The starting design was a 67-residue helical minibinder directed at transcription factor Adf-1 from Folsomia candida, possibly a single domain of that protein. It had no reliably predicted position on the target. All structures here were computed, and every effect on binding was judged from a predicted interface, never measured.

Target sequence: MTTKVISAPKSPLDLEEKLILLVQQRPALYDKKDPAYKNRNTRAVMWEEIGKLLGKTEFDCQQLWTKLRSQFSGFLRKLRNPSGKEDKPRPFFRHEGAMRFIRDIVDPDER

Starting binder sequence: QNASERENKAYYSRMVSAAIERYMGGTGDPERTRRVIERVQRRIQAAPEEKLRRVASAVILYLLDAQ

This is the structural model for those sequences.
């Protein structure tokens, strides 16, 4: 039987949490209003920087970010169930709070 | 001109502070969390505008990962 020992210190941020924080600091990677949004060279430098900080390739970082955005978008669609209140449980996405900054980008204001 | 730099510094300061609170809340030590936030805020305020992104990235990763 293997029992995980509960450590007194919390684990450091995992890879996904670190990636979200690093992307949040770089609006050119997600915000169409950022002056560098359309600048491919600037965005490539930013992904290279993130890769160096995380010890991952820039391709791995971009791929992971694409996955996270897709998951958040799917979460937001489930959260916006039709009015009238269904019996469905509230959907869960562990990065809901950390990714709130892109909500308006992946789920624009409906009206 | 300097208003844009102050806005950027305020933006990064709030964003990094919120991230620190979210991820250090599991430590259960609010005084240490506040001291870390204050230290990071001073670093962001002192940083040149062209290095704000790198400073914010390095500080948050180093402090949160090493602690």
């Amino acid at each position: 039987m293997t029992t995980k020992v509960i450590s007194a210190p919390k684990s450091p941020l995992d890879l996904e949490e670190k990636l979200i924080l690093l992307v949040q600091q770089r609006p050119a990677l997600y915000d169409k209003k950022d002056p560098a949004y359309k600048n491919r060279n600037t965005r490539a430098v930013m992904w290279e920087e993130i890769g160096k900080l995380l010890g991952k390739t820039e391709f791995d970082c971009q791929q992971l970010w694409t996955k996270l955005r897709s998951q958040f978008s799917g979460f937001l669609r489930k959260l916006r169930n039709p009015s009238g209140k269904e019996d469905k449980p509230r959907p869960f996405f562990r990065h809901e709070g950390a990714m709130r900054f892109i909500r308006d980008i992946v789920d624009p204001d409906e009206r | 001109q300097n208003a844009s730099e102050r806005e950027n510094k305020a933006y990064y300061s709030r964003m990094v502070s919120a991230a620190i609170e979210r991820y250090m809340g599991g430590t259960g030590d609010p005084e240490r969390t506040r001291r870390v936030i204050e230290r990071v805020q001073r670093r962001i305020q002192a940083a040149p505008e062209e290095k704000l992104r790198r400073v914010a990235s390095a500080v948050i990763l180093y402090l949160l990962d090493a602690q």

Step 1 combined A19E and Y23F in the binder's first helix with S57G in its third, and came out behind in the prediction. Neither version had a dependable placement, so no contact explained the result. Glycine tends to destabilize helices, but its effect could not be separated from the added charge or the missing tyrosine hydroxyl. The starting design remained the incumbent, the best design so far.

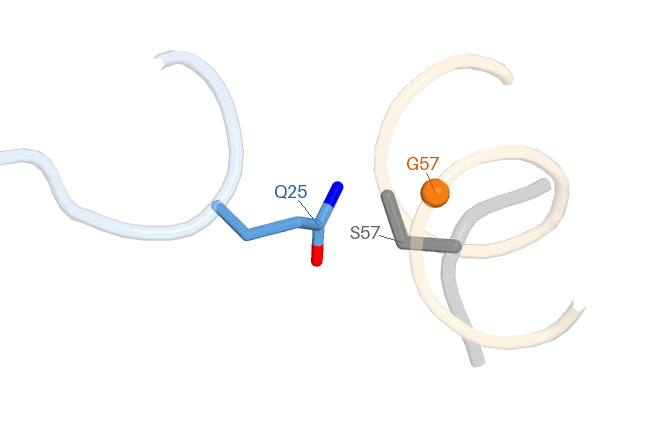
S57G near target Q25, with the old binder laid onto the new pose; in the close-ups, old side chains are gray, new ones orange and target residues blue. These views use one predicted model apiece and draw its polar contacts as dashes; a bond that most other predictions lack is treated as absent in the text.

Step 2 made Y23K alone, and predicted binding was weaker. An aromatic ring in the first helix gave way to a flexible, positively charged chain. With the placement uncertain before and after, the cause stayed unknown, and the tyrosine was retained.

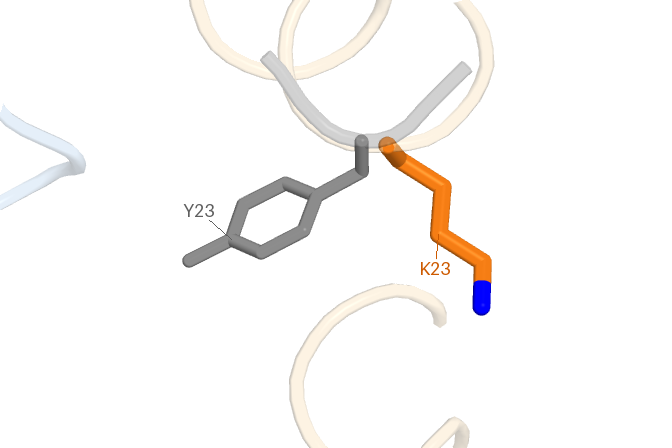
Y23K, with the old binder laid onto the new pose and no target residue near enough to draw.

In step 3, S57R, I60L and D65V together underperformed in silico. These third-helix substitutions added a long cation, reshaped a hydrophobic side chain and removed an acid. The binder still found no settled position, and none of them could be blamed individually or was kept.

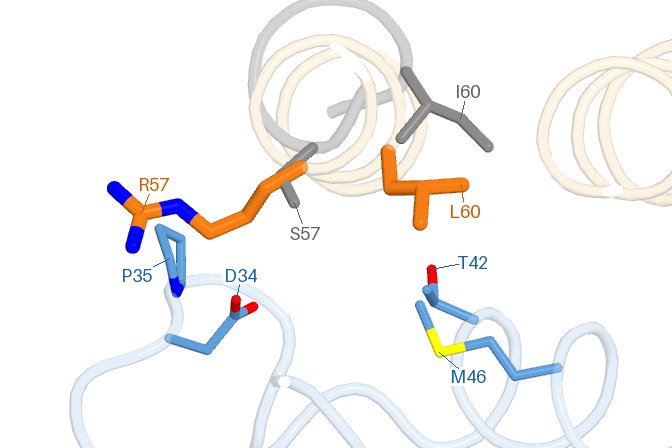
S57R and I60L with target D34, P35, T42 and M46, the old binder laid onto the new pose.

Step 4, V16A, came out ahead in the prediction and became the incumbent. The binder now had a defined placement, although A16 itself made no lasting contact with the target. Alanine suits a helix better than beta-branched valine and takes less room, so the substitution may have steadied the first helix or let it approach the target more closely.

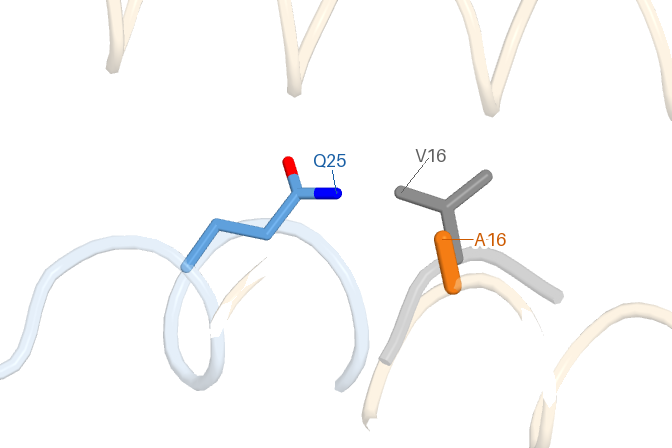
V16A beside target Q25.

With R53Q in step 5, predicted binding was much weaker. Binder R53, in the third helix, had formed a salt bridge with target E49 and rested against target R26 and M46, despite sharing a positive charge with R26. With glutamine, the placement became uncertain again. The shorter, neutral, polar side chain probably replaced neither the charge pairing nor the nonpolar contact of the arginine stem. R53 stayed.

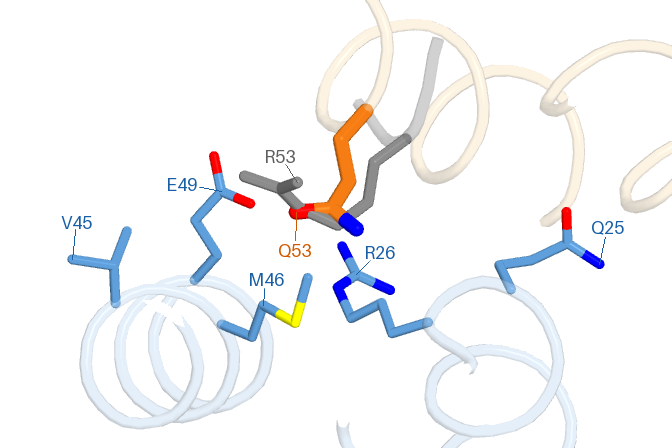
R53Q among target Q25, R26, V45, M46 and E49.

Step 6 introduced Y12H, which was computed to be favorable and joined V16A in the incumbent. The tyrosine, in the first helix, had lain against target Q25 and hydrogen-bonded to its backbone. Histidine kept the packing without that bond. A smaller ring may have fitted better, although the contacts alone did not explain the gain.

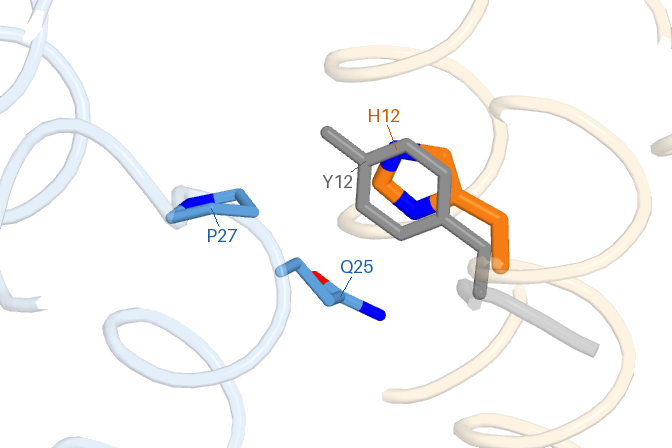
Y12H next to target Q25 and P27.

Q41E, in step 7, came out behind in the prediction and was dropped. This second-helix position had no persistent target contact as either glutamine or glutamate. Any effect of the added negative charge was presumably indirect.

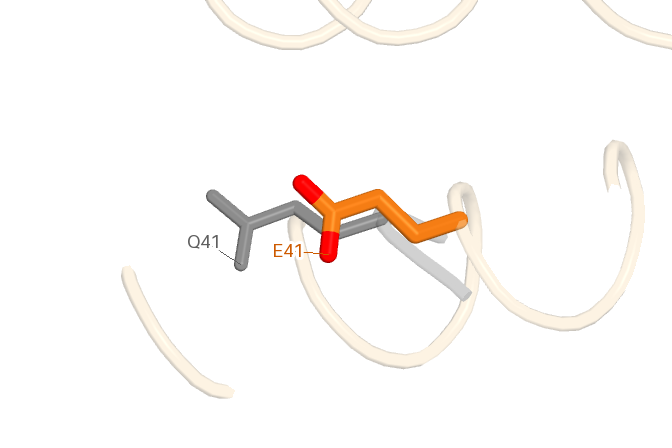
Q41E, with no target residue within drawing range.

Step 8 tried D65E, and predicted binding was essentially unchanged. Near the end of the third helix, D65 had formed a salt bridge with target K18. Glutamate preserved it and also leaned against the lysine, suggesting that either acid could serve here. The incumbent kept D65.

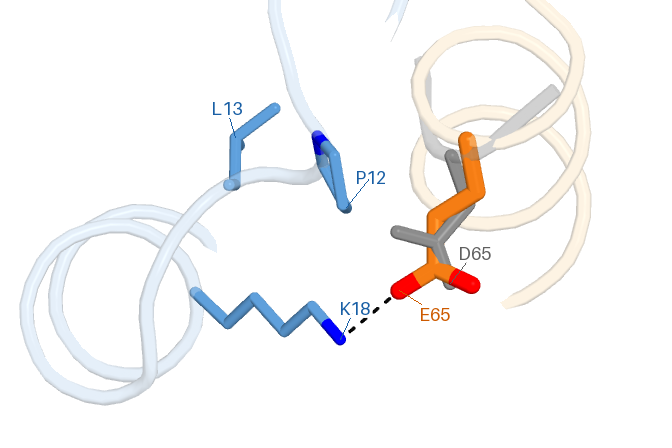
D65E with target P12, L13 and K18.

Step 9 brought together Y11F, R22Y and L61Q, and underperformed badly in silico. Binder Y11 had hydrogen-bonded to target Y30 and the backbone of Q24 while resting on P27. Binder R22 had bonded to the backbone of target G97 and touched A98, and binder L61 had nestled among target K18, L22 and L53. The variant could not be placed reliably and was discarded. Removing the Y11 hydroxyl, replacing the arginine with a ring or putting a polar amide into a leucine-rich patch could each have contributed.

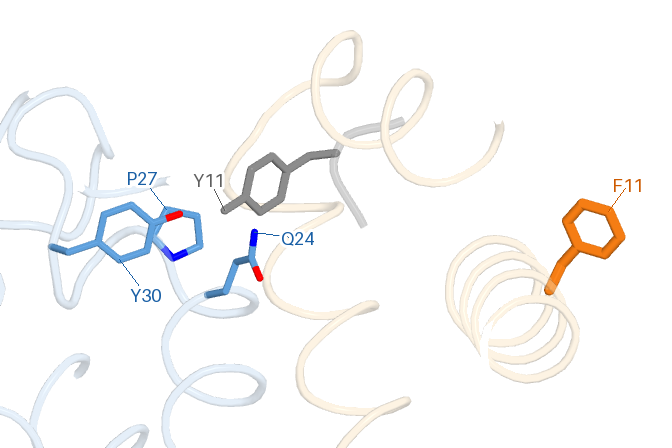
Y11F with target Q24, P27 and Y30, the variant laid onto the earlier design's pose.

A56L, L61I and L64F made up step 10, which was computed to be strongly unfavorable. On the third helix, A56 had only grazed target Q25, L61 had contacted target K18, L22 and L53, and L64 had met target L13. All the replacements were hydrophobic, yet the defined placement was lost. Extra bulk or altered branching may have spoiled the fit, with no single substitution isolated. The incumbent stood.

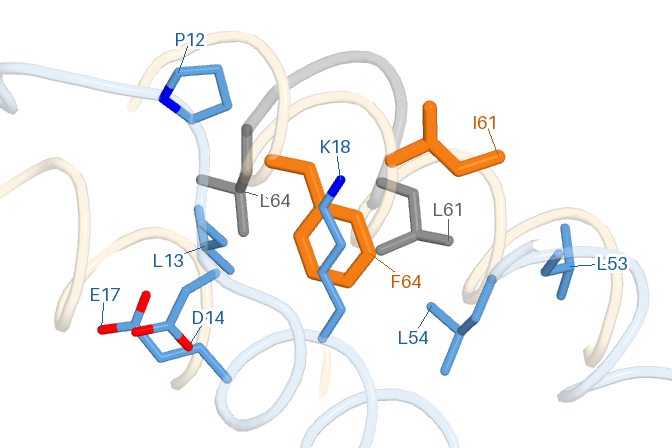
L64F and L61I with target P12, L13, D14, E17, K18, L53 and L54, the variant laid onto the earlier design's pose.

In step 11, H12N came out far behind in the prediction. Histidine had rested against target Q25, whereas the asparagine variant had no dependable position. Both tyrosine and histidine had supported that contact, so a flat ring seemed more useful here than a small polar amide. H12 was retained.

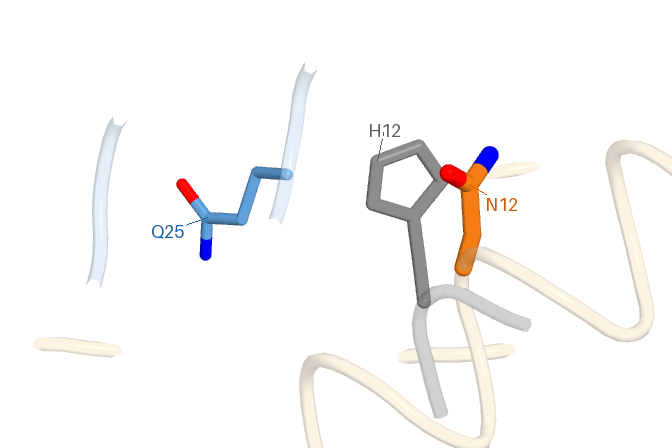
H12N near target Q25, the variant laid onto the earlier design's pose.

Step 12 tested L64Y by itself, and predicted binding was much weaker. The leucine had made a hydrophobic contact with L13 in a target loop, and with tyrosine the binder's position became uncertain. As with the phenylalanine of step 10, a rigid aromatic ring may have been too bulky for this spot. L64 stayed.

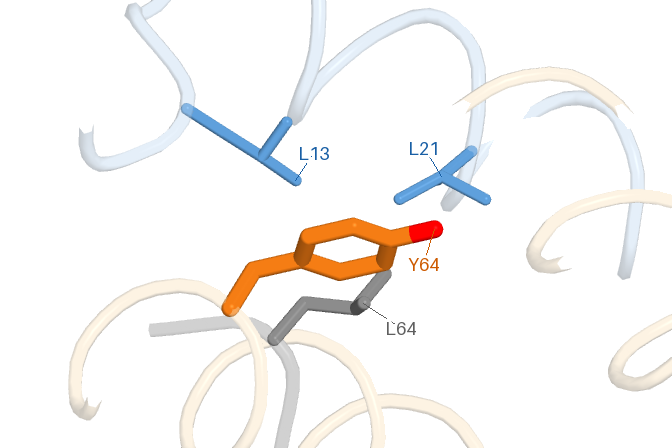
L64Y beside target L13 and L21.

S57Q, in step 13, was computed to be strongly unfavorable and was not kept. Binder S57 had hydrogen-bonded to target Q25 and R26, with its backbone also bonding to Q25. Glutamine can form hydrogen bonds too, but the variant lost its settled placement. Its longer side chain probably could not make them at such close range.

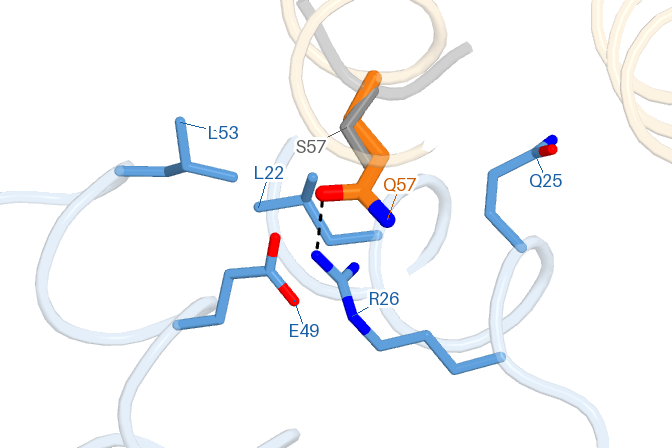
S57Q with target L22, Q25, R26, E49 and L53.

Step 14 made S57V, which underperformed by a wide margin in silico. Valine had no hydroxyl to offer target Q25 and R26, and the placement again became unreliable. Taken with the glutamine result, this suggested that the position needed a side chain both small and polar. Serine remained.

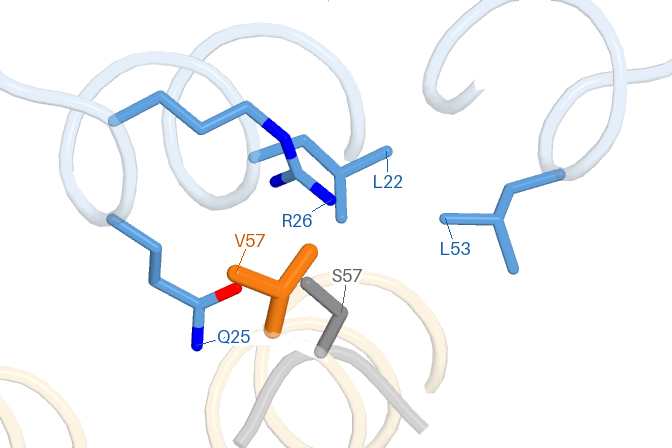
S57V with target L22, Q25, R26 and L53, the variant laid onto the earlier design's pose.

With L64A in step 15, predicted binding was weaker. Alanine still touched target L13 and gained a hydrogen bond to it between the two backbones, but presumably buried less nonpolar surface. Shrinking this side chain cost less than enlarging it to tyrosine, and leucine was kept.

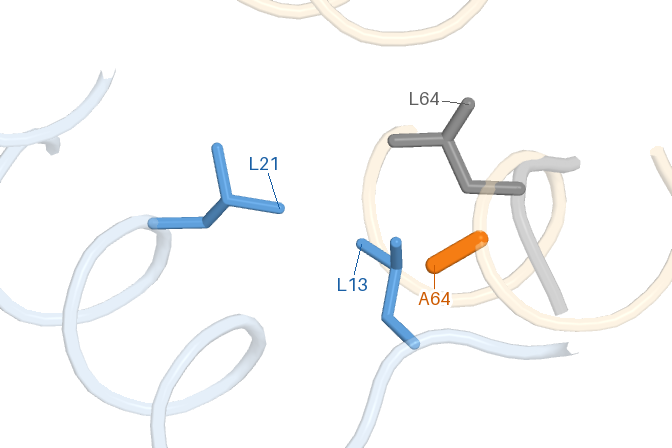
L64A beside target L13 and L21.

Step 16, D65Y, came out behind in the prediction. Tyrosine lay against target P12 and K18 but gave up the aspartate's salt bridge to K18. Elsewhere, binder R22 gained contact with target G97. The added packing apparently did not make up for losing the acid, and the incumbent was unchanged.

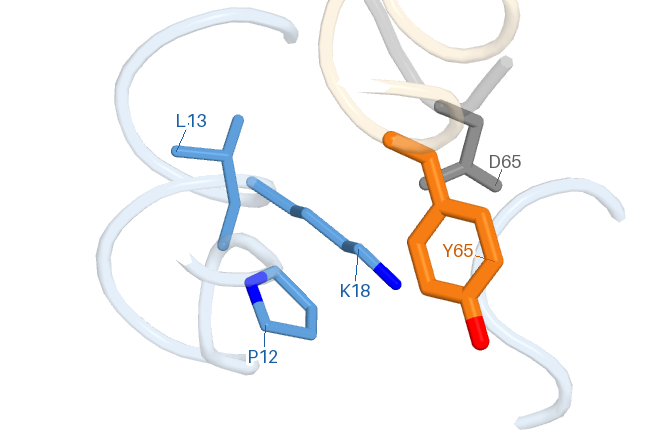
D65Y with target P12, L13 and K18.

In step 17, A19D underperformed severely in silico. The alanine, in the first helix, had just brushed target L21, and the aspartate variant could not be positioned with confidence. A carboxylate beside a leucine is costly to shield from water, and aspartate is also a poor helix former. Either could explain the result, and A19 stayed.

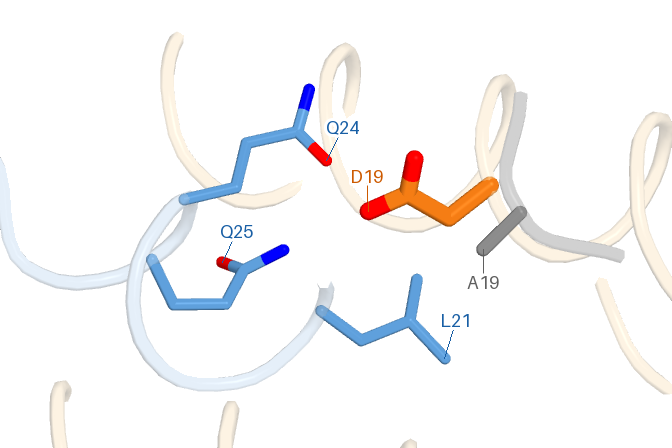
A19D near target L21, Q24 and Q25.

Step 18 combined R22D, R53L and D65E, and predicted binding was much stronger. All three entered the incumbent. Binder R22 had bonded to the backbone of target G97 and touched A98. D22 kept the A98 contact, added a backbone-to-backbone bond with it, hydrogen-bonded to target Q24 and formed a salt bridge with target R100. Binder L53 gave up the arginine's contacts with target E49 and M46 and lay against target Q25 and R26, removing a close pairing of positive charges. Binder E65 left target K18 for P12 and L13, bonding to the L13 backbone.

The first helix also changed its grip. Binder Y11 lost its contacts with target Q24, P27 and Y30, while the backbones of binder M15 and A16 bonded to target Q25, and M15 settled against P27. Better charge matching plausibly drove the gain, but no single substitution could be credited, and D65E alone had been neutral. The result did show that the E49 salt bridge was dispensable in this combination.

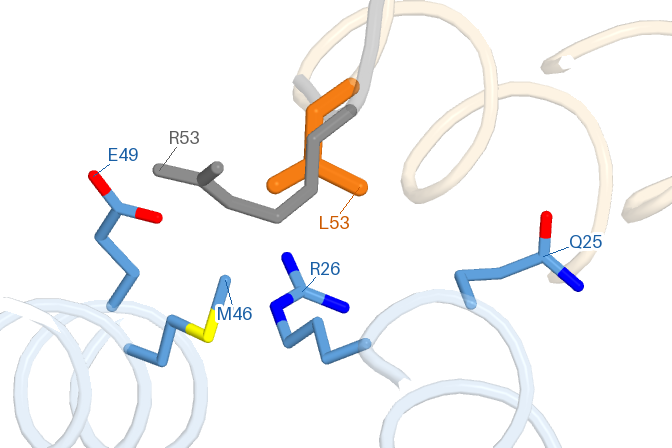
R53L with target Q25, R26, M46 and E49.

That design was the best overall. It carried Y12H, V16A, R22D, R53L and D65E, had a confidently modelled interface and came out far ahead of the start in the prediction.

Final binder sequence: QNASERENKAYHSRMASAAIEDYMGGTGDPERTRRVIERVQRRIQAAPEEKLLRVASAVILYLLEAQ

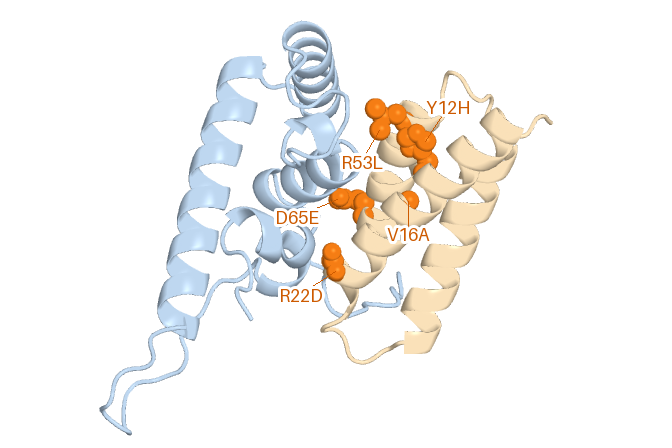
The whole final complex, with the target pale blue, the binder pale orange and side chains that differ from the start as orange spheres.

For this target, the predictions favored two binder helices laid across the stretch from target P12 to P27. On the third helix, medium-sized aliphatic side chains carried the hydrophobic contact: binder I60 against target L21 and Q25, L61 against target K18, L21 and L22, and L64 against target L13 and L21. Small, polar S57 bonded to target R26. Beside it, the best design had an uncharged leucine at binder position 53, and at position 65 an acid reached the target's P12 and L13 loop.

On the first helix, the predictions favored alanine at binder positions 16 and 19, close to target Q25 and Q24, and a ring at position 12, although H12 was not among the final contacts. Binder M15 covered target P27, and Y23 lay against target L13 and E17, hydrogen-bonding to the latter. An acid at binder position 22 complemented target R100, though it was tested only in combination.

The predictions argued against tyrosine or alanine at binder position 64, larger side chains at 57, aspartate at 19, lysine at 23, small or neutral amides at 12 and 53, tyrosine at 65 and glutamate at 41. Close fit and matched charge appeared to matter more than added bulk.